Designing a minibinder against bacterial phosphoglycolate phosphatase

The surface of bacterial phosphoglycolate phosphatase covered by this binder centres on a helix and the loops to either side of it. Alanines, valines and a phenylalanine make up a nonpolar patch, bordered by a tyrosine, an arginine and several acidic residues.

Target sequence: MKTAVFDLDGTIADTIYDLGDAVNYGLEKLGCPVHDYETYKKMVGNGAKTLCDRALPEDKKDKEQKLRGLFREYYGSHYLDKTKLYDGIKETMEKLRDNGVVLAVATNKPEDVAREIIWELLPDIDFVKVLGGVDYRPVKPDSAVLVEIFAALPDVENHVYMIGDSNVDVQTAKNAGIDCIGCVWGFRGRQELESEGAEFIAEKPSDIADIILAK

Starting minibinder, 73 residues: SLQEEVEDLIKEIESKPPKVAGRPYLGTVMKFYNSIVGMYLEAKENGELTEDALNYFKYRLEIVLEFIENQMK

Structure prediction before any mutation:
């Protein structure tokens, strides 16, 4: 049996525009400089607190909690304004499902928003778990999210892959003792994934299925 | 108490040895468990068992117990 555990931001869906707009909304309200989307791609992946902390000027870090509140206010009703699946992701998920691969999501994005996005964009895919940010679970690269997925898997031989676009996903896989498929189309790119030691590299979503279904 | 709940989870996990060889990721889960117990014992010895720390340990021990119990089905 094989299992594919996907990150959401920068892997399943291109969420950068809605995330960037939400942080910029809060920064403008606080009178702080805003950033472009390419800058935000380097900040996303370690949870909302870290995203907001990274976005603030060095002398304004004390405003993180206010920024995070404004971010949540905006993002809570705008998370699907511009967010779309990456081309080929839906077809790849369908191919994996049709070949008996178990599917799961492991993201640092708040779990309720992550589930809403997955429900709206992939309504016909049955994920064994969609796990996101909650107060009682440490964020990736802590392996707790993957151990929770392992607990949901049957007691049979199972090759589990972590699939993500950033060093956070490679580190999470390493901490859990599983292989990582690095996705170059996301936020970070090939150099980060290779330097962090991703076992496999996918240049497009269909490569994920080719790697997992090999042999 | 929350501390008693954590200690009861440890006792329950220890009473249910993992099913034998061939269980996928058993080594990873047991390494995770041993790390949690070590951190708990260190925090207990140092008087650092806050409510937040105890909830942290409880959550992770519950995951380990679910893993062990799922294999028994």
């Amino acid at each position: 049996m094989k299992t594919a555990v996907f990150d959401l931001d920068g892997t399943i869906a291109d969420t950068i525009y809605d995330l960037g707009d939400a942080v910029n909304y809060g920064l403008e309200k606080l009178g702080c400089p805003v950033h472009d989307y390419e800058t935000y791609k380097k900040m996303v992946g370690n949870g909302a607190k870290t995203l907001c902390d990274r976005a603030l000027p060095e002398d304004k870090k004390d405003k993180e909690q206010k920024l995070r509140g404004l971010f949540r206010e905006y993002y809570g009703s705008h998370y699907l304004d511009k967010t779309k699946l990456y081309d080929g992701i839906k077809e790849t998920m369908e191919k994996l499902r049709d070949n008996g691969v178990v599917l799961a999501v492991a993201t640092n994005k708040p779990e309720d928003v992550a589930r809403e996005i997955i429900w709206e964009l992939l309504p016909d895919i049955d994920f064994v778990k969609v796990l996101g940010g909650v107060d009682y679970r440490p964020v990736k690269p802590d392996s707790a999210v993957l151990v929770e997925i392992f607990a949901a898997l049957p007691d049979v031989e199972n090759h589990v892959y972590m699939i993500g676009d950033s060093n956070v996903d490679v580190q999470t896989a390493k901490n859990a003792g599983i292989d990582c498929i690095g996705c170059v189309w996301g936020f970070r790119g090939r150099q980060e994934l290779e330097s962090e030691g991703a076992e496999f590299i996918a240049e497009k979503p269909s490569d994920i299925a080719d790697i997992i279904l090999a042999k | 108490s929350l501390q008693e709940e954590v200690e009861d989870l440890i006792k329950e996990i220890e009473s249910k040895p993992p099913k034998v060889a061939g269980r996928p990721y058993l080594g990873t889960v047991m390494k995770f468990y041993n790390s949690i117990v070590g951190m708990y014992l260190e925090a207990k010895e140092n008087g650092e068992l806050t409510e937040d720390a105890l909830n942290y340990f409880k959550y992770r021990l519950e995951i380990v117990l679910e893993f062990i119990e799922n294999q028994m089905k």

The starting binder met the target through a loop carrying R23, P24 and Y25, through T28 and F32 on helix 2, and through Y59, R60, I63, E66, F67 and N70 on helix 3. All structures and outcomes here are computed predictions, untested by experiment. Each design was made from the best one so far, called the baseline, and compared with it. Mutations always refer to the binder.

1. Y59N/F67M, both on helix 3, scored below the baseline. Y59 had rested against target Y136 and R137 and hydrogen-bonded to R137 and E148, while binder F67 had covered target F150 and A151. The variant could not be placed reliably, so its contacts are unknown. Removing two aromatic rings probably cost packing, though their shares cannot be separated.

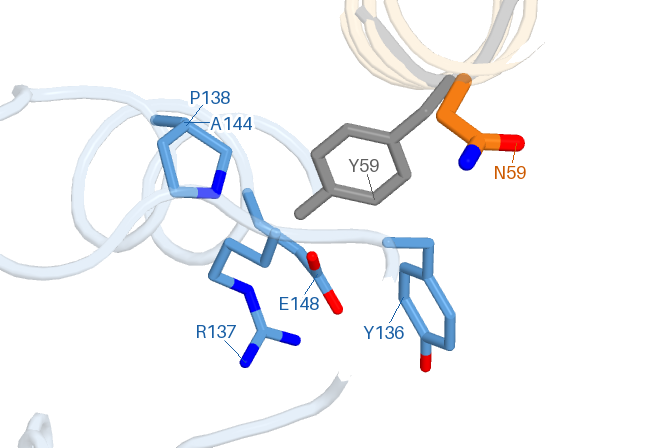
Y59N laid onto the earlier pose, with the old side chain gray, the new one orange, and target residues including Y136, R137 and E148 blue. Dashes in these pictures mark polar contacts in a single prediction; the discussion ignores those that don't recur across predictions.

2. V29F/F67M/N70Y gave a large predicted loss. On helix 2, V29 had only grazed target V147 and F150. On helix 3, N70 had hydrogen-bonded to the target backbone at A151 and L153. No trustworthy arrangement emerged. The new rings may have been hard to accommodate, but the F67 ring was also missing again.

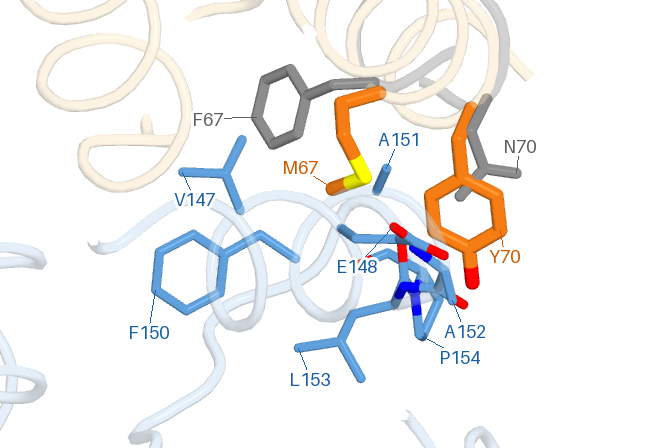
N70Y and F67M laid onto the earlier pose, near target F150, A151 and L153.

3. P24F/Y25F/Y59W came out behind in the prediction. In the binder loop, P24 had lain against target V156 and E157. Its neighbour Y25 had touched target F150, V160 and I178 and hydrogen-bonded to the backbone of N158 and V160. Although positions 25 and 59 stayed aromatic, the binder's placement became uncertain, leaving no new contacts to interpret.

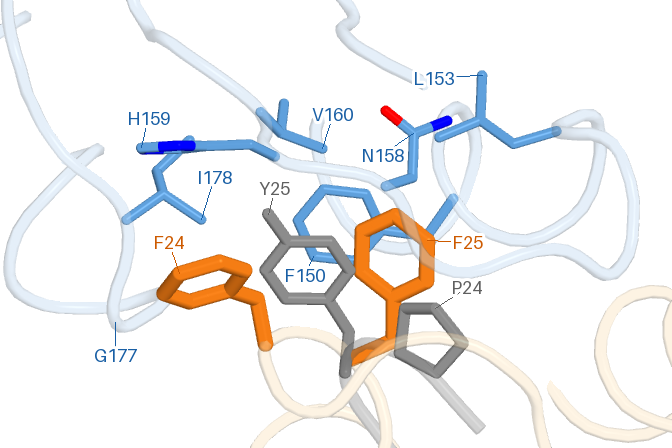
Y25F and P24F beside target F150, N158, V160 and I178.

4. P24K/F67H was far inferior by the score, and its position on the target was unresolved. Lysine replaced a rigid loop proline with a flexible, charged chain, and histidine put a polar ring where F67 had met target F150 and A151. Either could have hurt. The starting design remained the baseline.

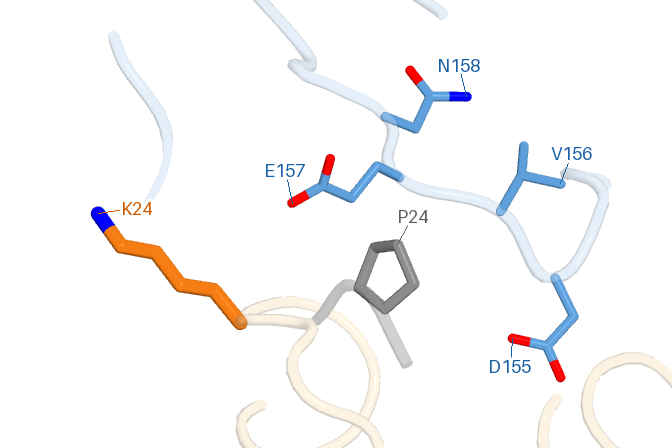
P24K laid onto the earlier pose, beside target D155, V156, E157 and N158.

5. Y25L/R60W/Q71A gave a large predicted gain and became the baseline. L25 kept target F150 and V160 but gave up I178 and the tyrosine's hydrogen bonds. On helix 3, R60 had formed a salt bridge with target D142; W60 instead lay against R137, A144 and E148 and hydrogen-bonded to the Y136 backbone. Q71 had only brushed target D155, whereas A71 met V156. Binder F67 also reached target V156, and T28 reached F150, while binder R23 and P24 let go of D155 and V156 respectively. Tryptophan's broad ring and hydrogen-bond donor plausibly suited this partly polar edge, but none of the mutations was tested alone.

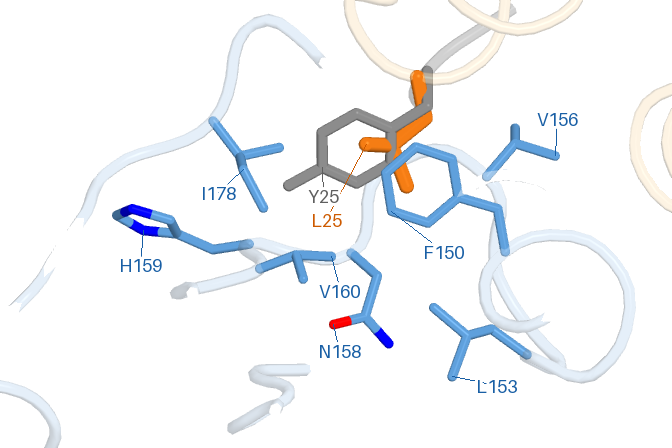
Y25L among target F150, N158, V160 and I178.

6. F32V/Y56V scored far below the new baseline. F32 had spanned target A144 and V147, but V32 reached only V147. On helix 3, V56 still touched target Y136, as the tyrosine had. Target V147 gained contact with binder V29 and lost it with I63. The short valines probably could not fill the space the rings had occupied.

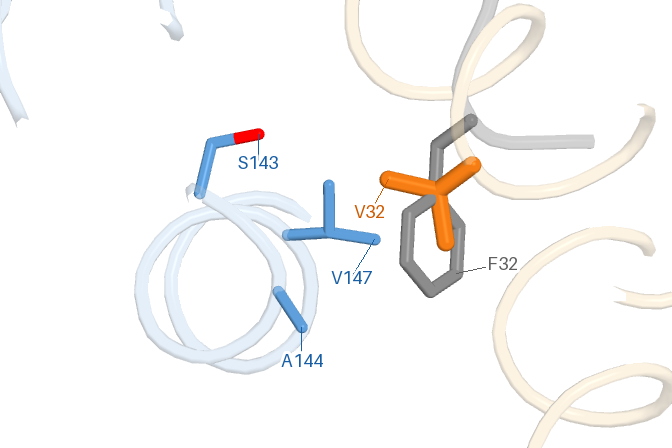
F32V facing target S143, A144 and V147.

7. F32M/I63N was predicted to diminish binding sharply. M32 kept target V147 but traded A144 for S143 and A176. N63 hardly reached target V147 and E148, where isoleucine had been seated. Binder Y56 and W60 picked up some packing, but T28 and W60 lost their hydrogen bonds to the target backbone. A polar amide is probably a poor cover for V147, although the shift at position 32 may have mattered too.

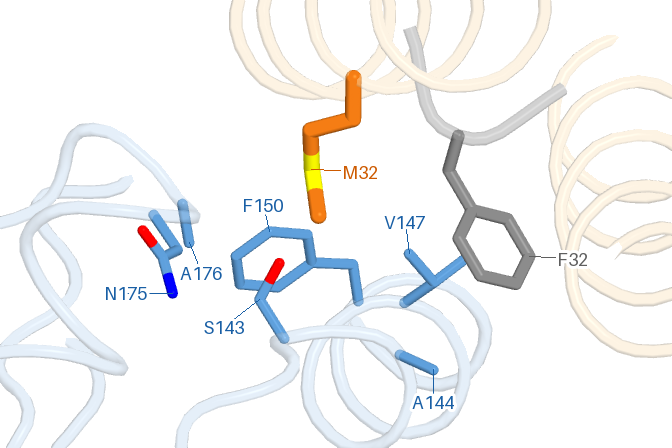
F32M with target S143, A144, V147 and A176.

8. E12D/E66Q came out ahead in the prediction, and both mutations were carried forward. In the baseline, E66 had only skimmed target A151; Q66 settled against it and hydrogen-bonded to its backbone. An amide can donate a hydrogen bond to a backbone carbonyl, which a carboxylate cannot. That is a plausible explanation, but E12D on helix 1 cannot be excluded, even though neither residue there had a lasting target contact.

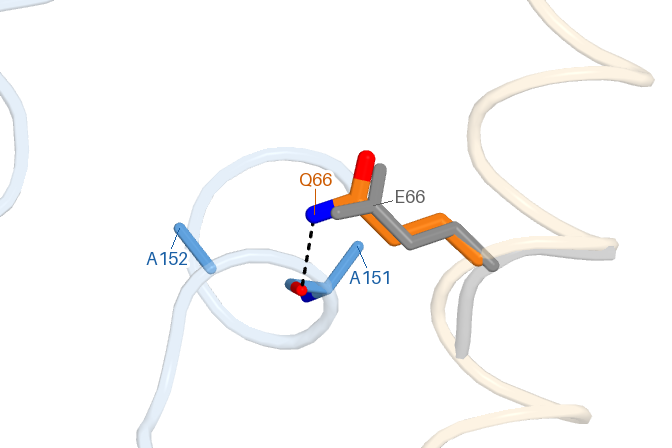
E66Q next to target A151 and A152.

9. With I63L/A71E, the design fell far behind in the prediction. L63 kept target E148 but moved from V147 to A151. E71 still touched target V156, now bringing a charge to a nonpolar residue in an acidic loop. The salt bridge from binder R23 to target E157 disappeared, along with W60's hydrogen bond and Q66's packing. Leucine and isoleucine are the same size, so the shift suggests that the position of the branch matters.

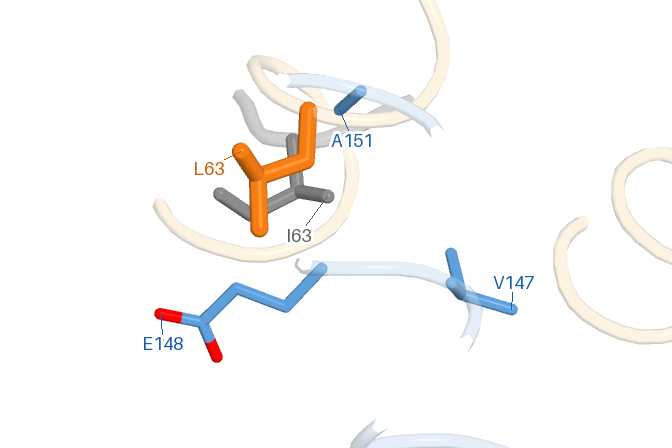
I63L against target V147, E148 and A151.

10. V20A/I63L/A71Q produced a large predicted loss. Position 20 on helix 1 had no stable target contact before or after. L63 again left target V147 for A151, and Q71 lost the alanine's contact with target V156. Binder Y56 and Y59 lost packing, and W60 its hydrogen bond. A neutral residue at 71 did not rescue the design, which casts suspicion on I63L, although both leucine designs also enlarged A71.

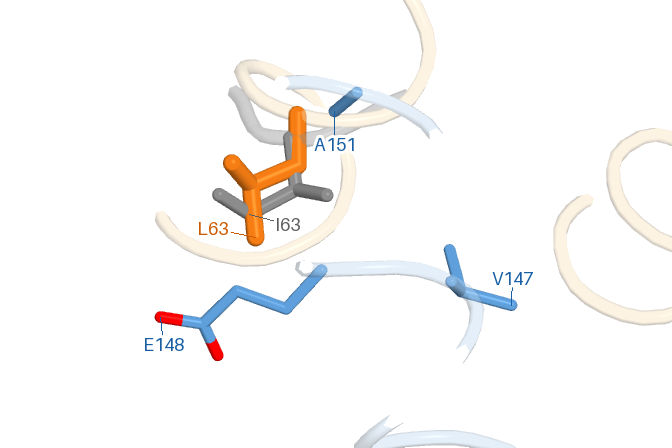
I63L in this design, with target V147, E148 and A151.

11. W60E/F67K/A71Y scored far below the baseline, and no dependable complex was modelled. Glutamate replaced the tryptophan beside target E148, risking repulsion, and lysine replaced the ring covering target F150, A151 and V156. Burying charges is generally costly, and a tyrosine at 71 may have added crowding.

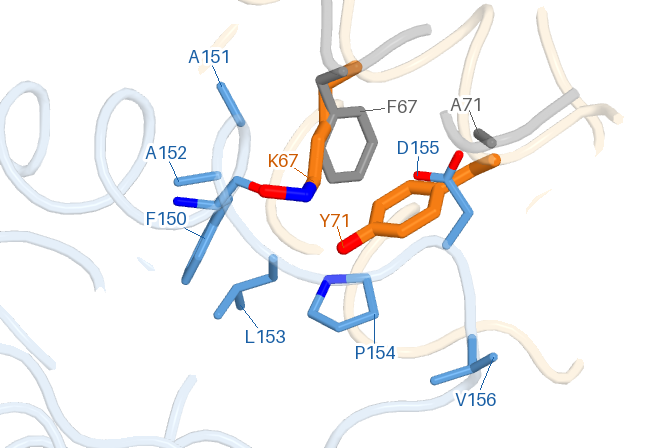
F67K and A71Y near target F150, A151, D155 and V156.

12. F32V/Y56F/A71P was greatly inferior by the score. The original residues had met target A144 and V147, Y136, and V156 respectively, but the variant had no convincing placement. F32V had now appeared in two heavy losses, always with other mutations. Here, proline may also have disturbed the end of helix 3.

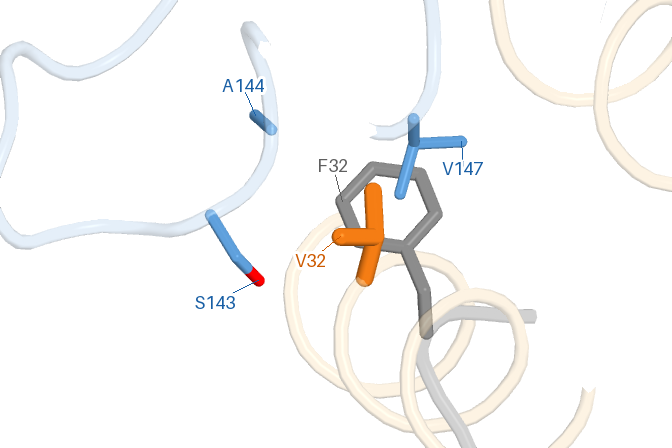
F32V in this design, beside target S143, A144 and V147.

13. I63V/F67I was predicted to diminish binding. V63, one carbon smaller, made only glancing contact with target V147, E148 and A151. I67 held target F150 and A151 but no longer reached V156, which binder L25 and L26 took up. Binder Y56 and Q66 lost packing, and N70 its hydrogen bond. Being nonpolar was apparently not enough for this pair without sufficient reach.

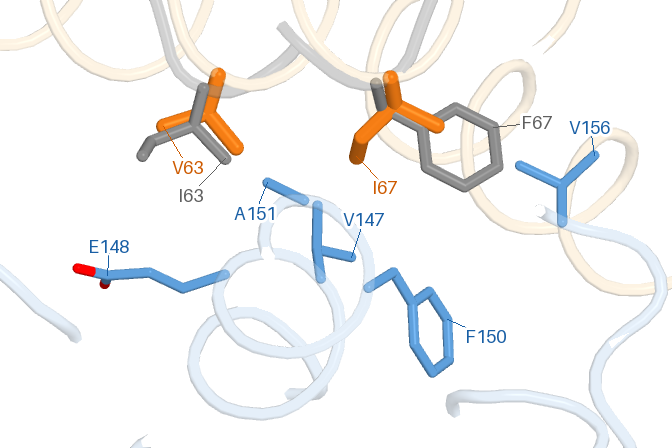
F67I and I63V over target V147, E148, F150, A151 and V156.

14. For F32M/N70R, the result was a predicted loss. M32 retained target A144 and V147. R70 kept the hydrogen bond to the target's A151 backbone, added others to the backbone of L153 and P154, and touched V156. However, binder Y56 left target Y136, W60 lost its hydrogen bond, and I63 slipped off target V147. These losses may have outweighed the new bonds at the rim.

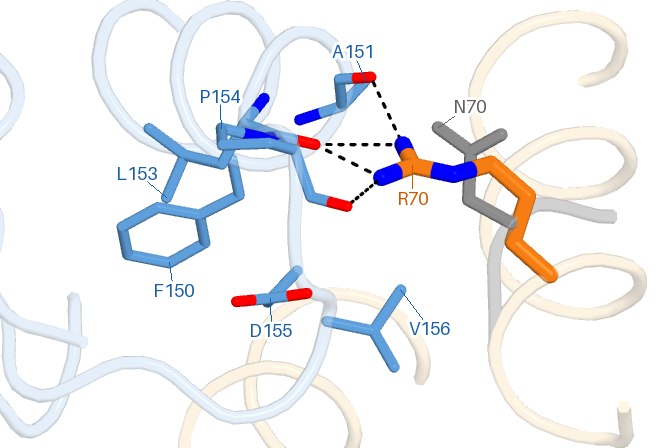
N70R alongside target A151, L153, P154 and V156.

15. L25H/F32L/Y59R came out far behind in the prediction. H25 and L32 kept their predecessors' partners, and H25 added a hydrogen bond to the target's N158 backbone. R59 stayed on target Y136 but lost the tyrosine's packing and hydrogen bond with E148, despite its complementary charge. Binder W60 shifted its packing from target E148 to Y136, I63 lost V147, and R23 lost its salt bridge. Poorer coverage of the target helix is a likely cause.

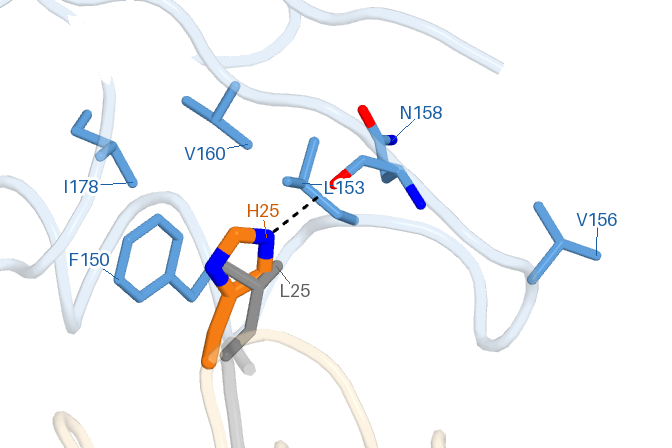
L25H near target F150, N158 and V160.

16. P17V/M39E scored above the baseline and replaced it. Neither position 17 on helix 1 nor position 39 on helix 2 touched the target consistently, before or after, so the contacts do not explain the result. An effect on the binder's own fold or surface is possible.

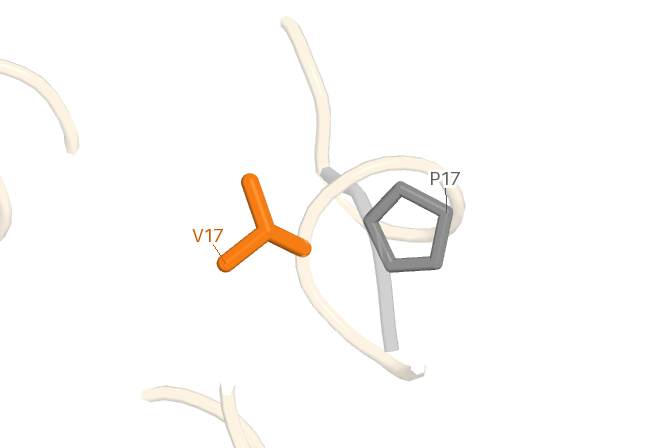
P17V, with no target residue close enough to be drawn.

17. Q66E/F67E led to a large predicted loss, with no reliable docking. Q66E removed the amide that had bonded to target A151, and F67E put a carboxylate in place of the ring on target F150, A151 and V156. Earlier baselines had carried E66 and still docked, so F67E is the likelier cause, perhaps aggravated by the adjacent charge.

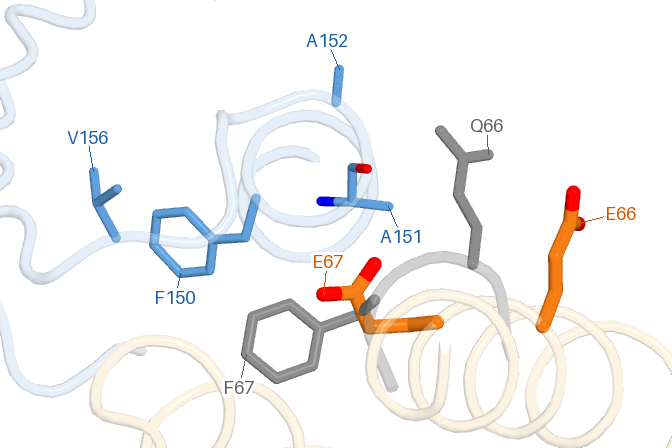
F67E and Q66E facing target F150, A151, A152 and V156.

18. P24R/L25I was far inferior by the score. R24 kept the proline's contact with target E157 and added H159 and a hydrogen bond to the N158 backbone. I25 held target F150 but lost V160. The added contacts may not have compensated for a more flexible loop or a less suitable shape at position 25.

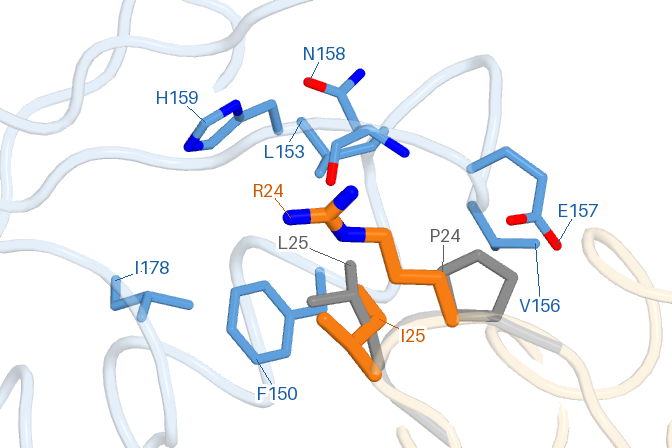
L25I and P24R with target F150, E157, N158 and H159.

Design 16 was the best overall. It carried E12D/P17V/Y25L/M39E/R60W/E66Q/Q71A, scored far above the starting binder, and had a confidently predicted interface.

Final sequence: SLQEEVEDLIKDIESKVPKVAGRPLLGTVMKFYNSIVGEYLEAKENGELTEDALNYFKYWLEIVLQFIENAMK

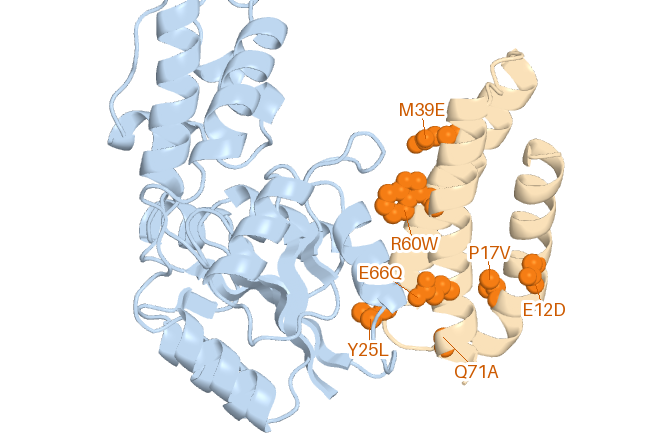
The whole final complex, with the target pale blue, the binder pale orange, and side chains that differ from the start as orange spheres.

For this target, the predictions favor close nonpolar coverage of A144, V147, F150, A151, V156 and V160. The binder supplied it with leucine at 25, valine at 29, phenylalanines at 32 and 67, isoleucine at 63 and a small alanine at 71. At the edge formed by target Y136, R137 and E148, they favor aromatic residues that also carry polar groups: binder Y56 and Y59 lay on Y136, Y59 hydrogen-bonded to E148, and W60 combined broad packing with a backbone hydrogen bond. Neutral polar side chains at binder T28, Q66 and N70 engaged the target backbone, while R23 and P24 met target E157.

The predictions disfavor designs that shrink the interface rings, put polar or charged residues at 63 or 67, enlarge A71 or replace P24. Even conservative swaps at 25 and 63 accompanied losses, and extra hydrogen bonds at the rim did not rescue designs that gave up nonpolar packing. Because every design changed several residues, these preferences are inferences from combinations. Taken together, they favor preserving the fit over target V147 and F150 and adding polar contacts only where that fit survives.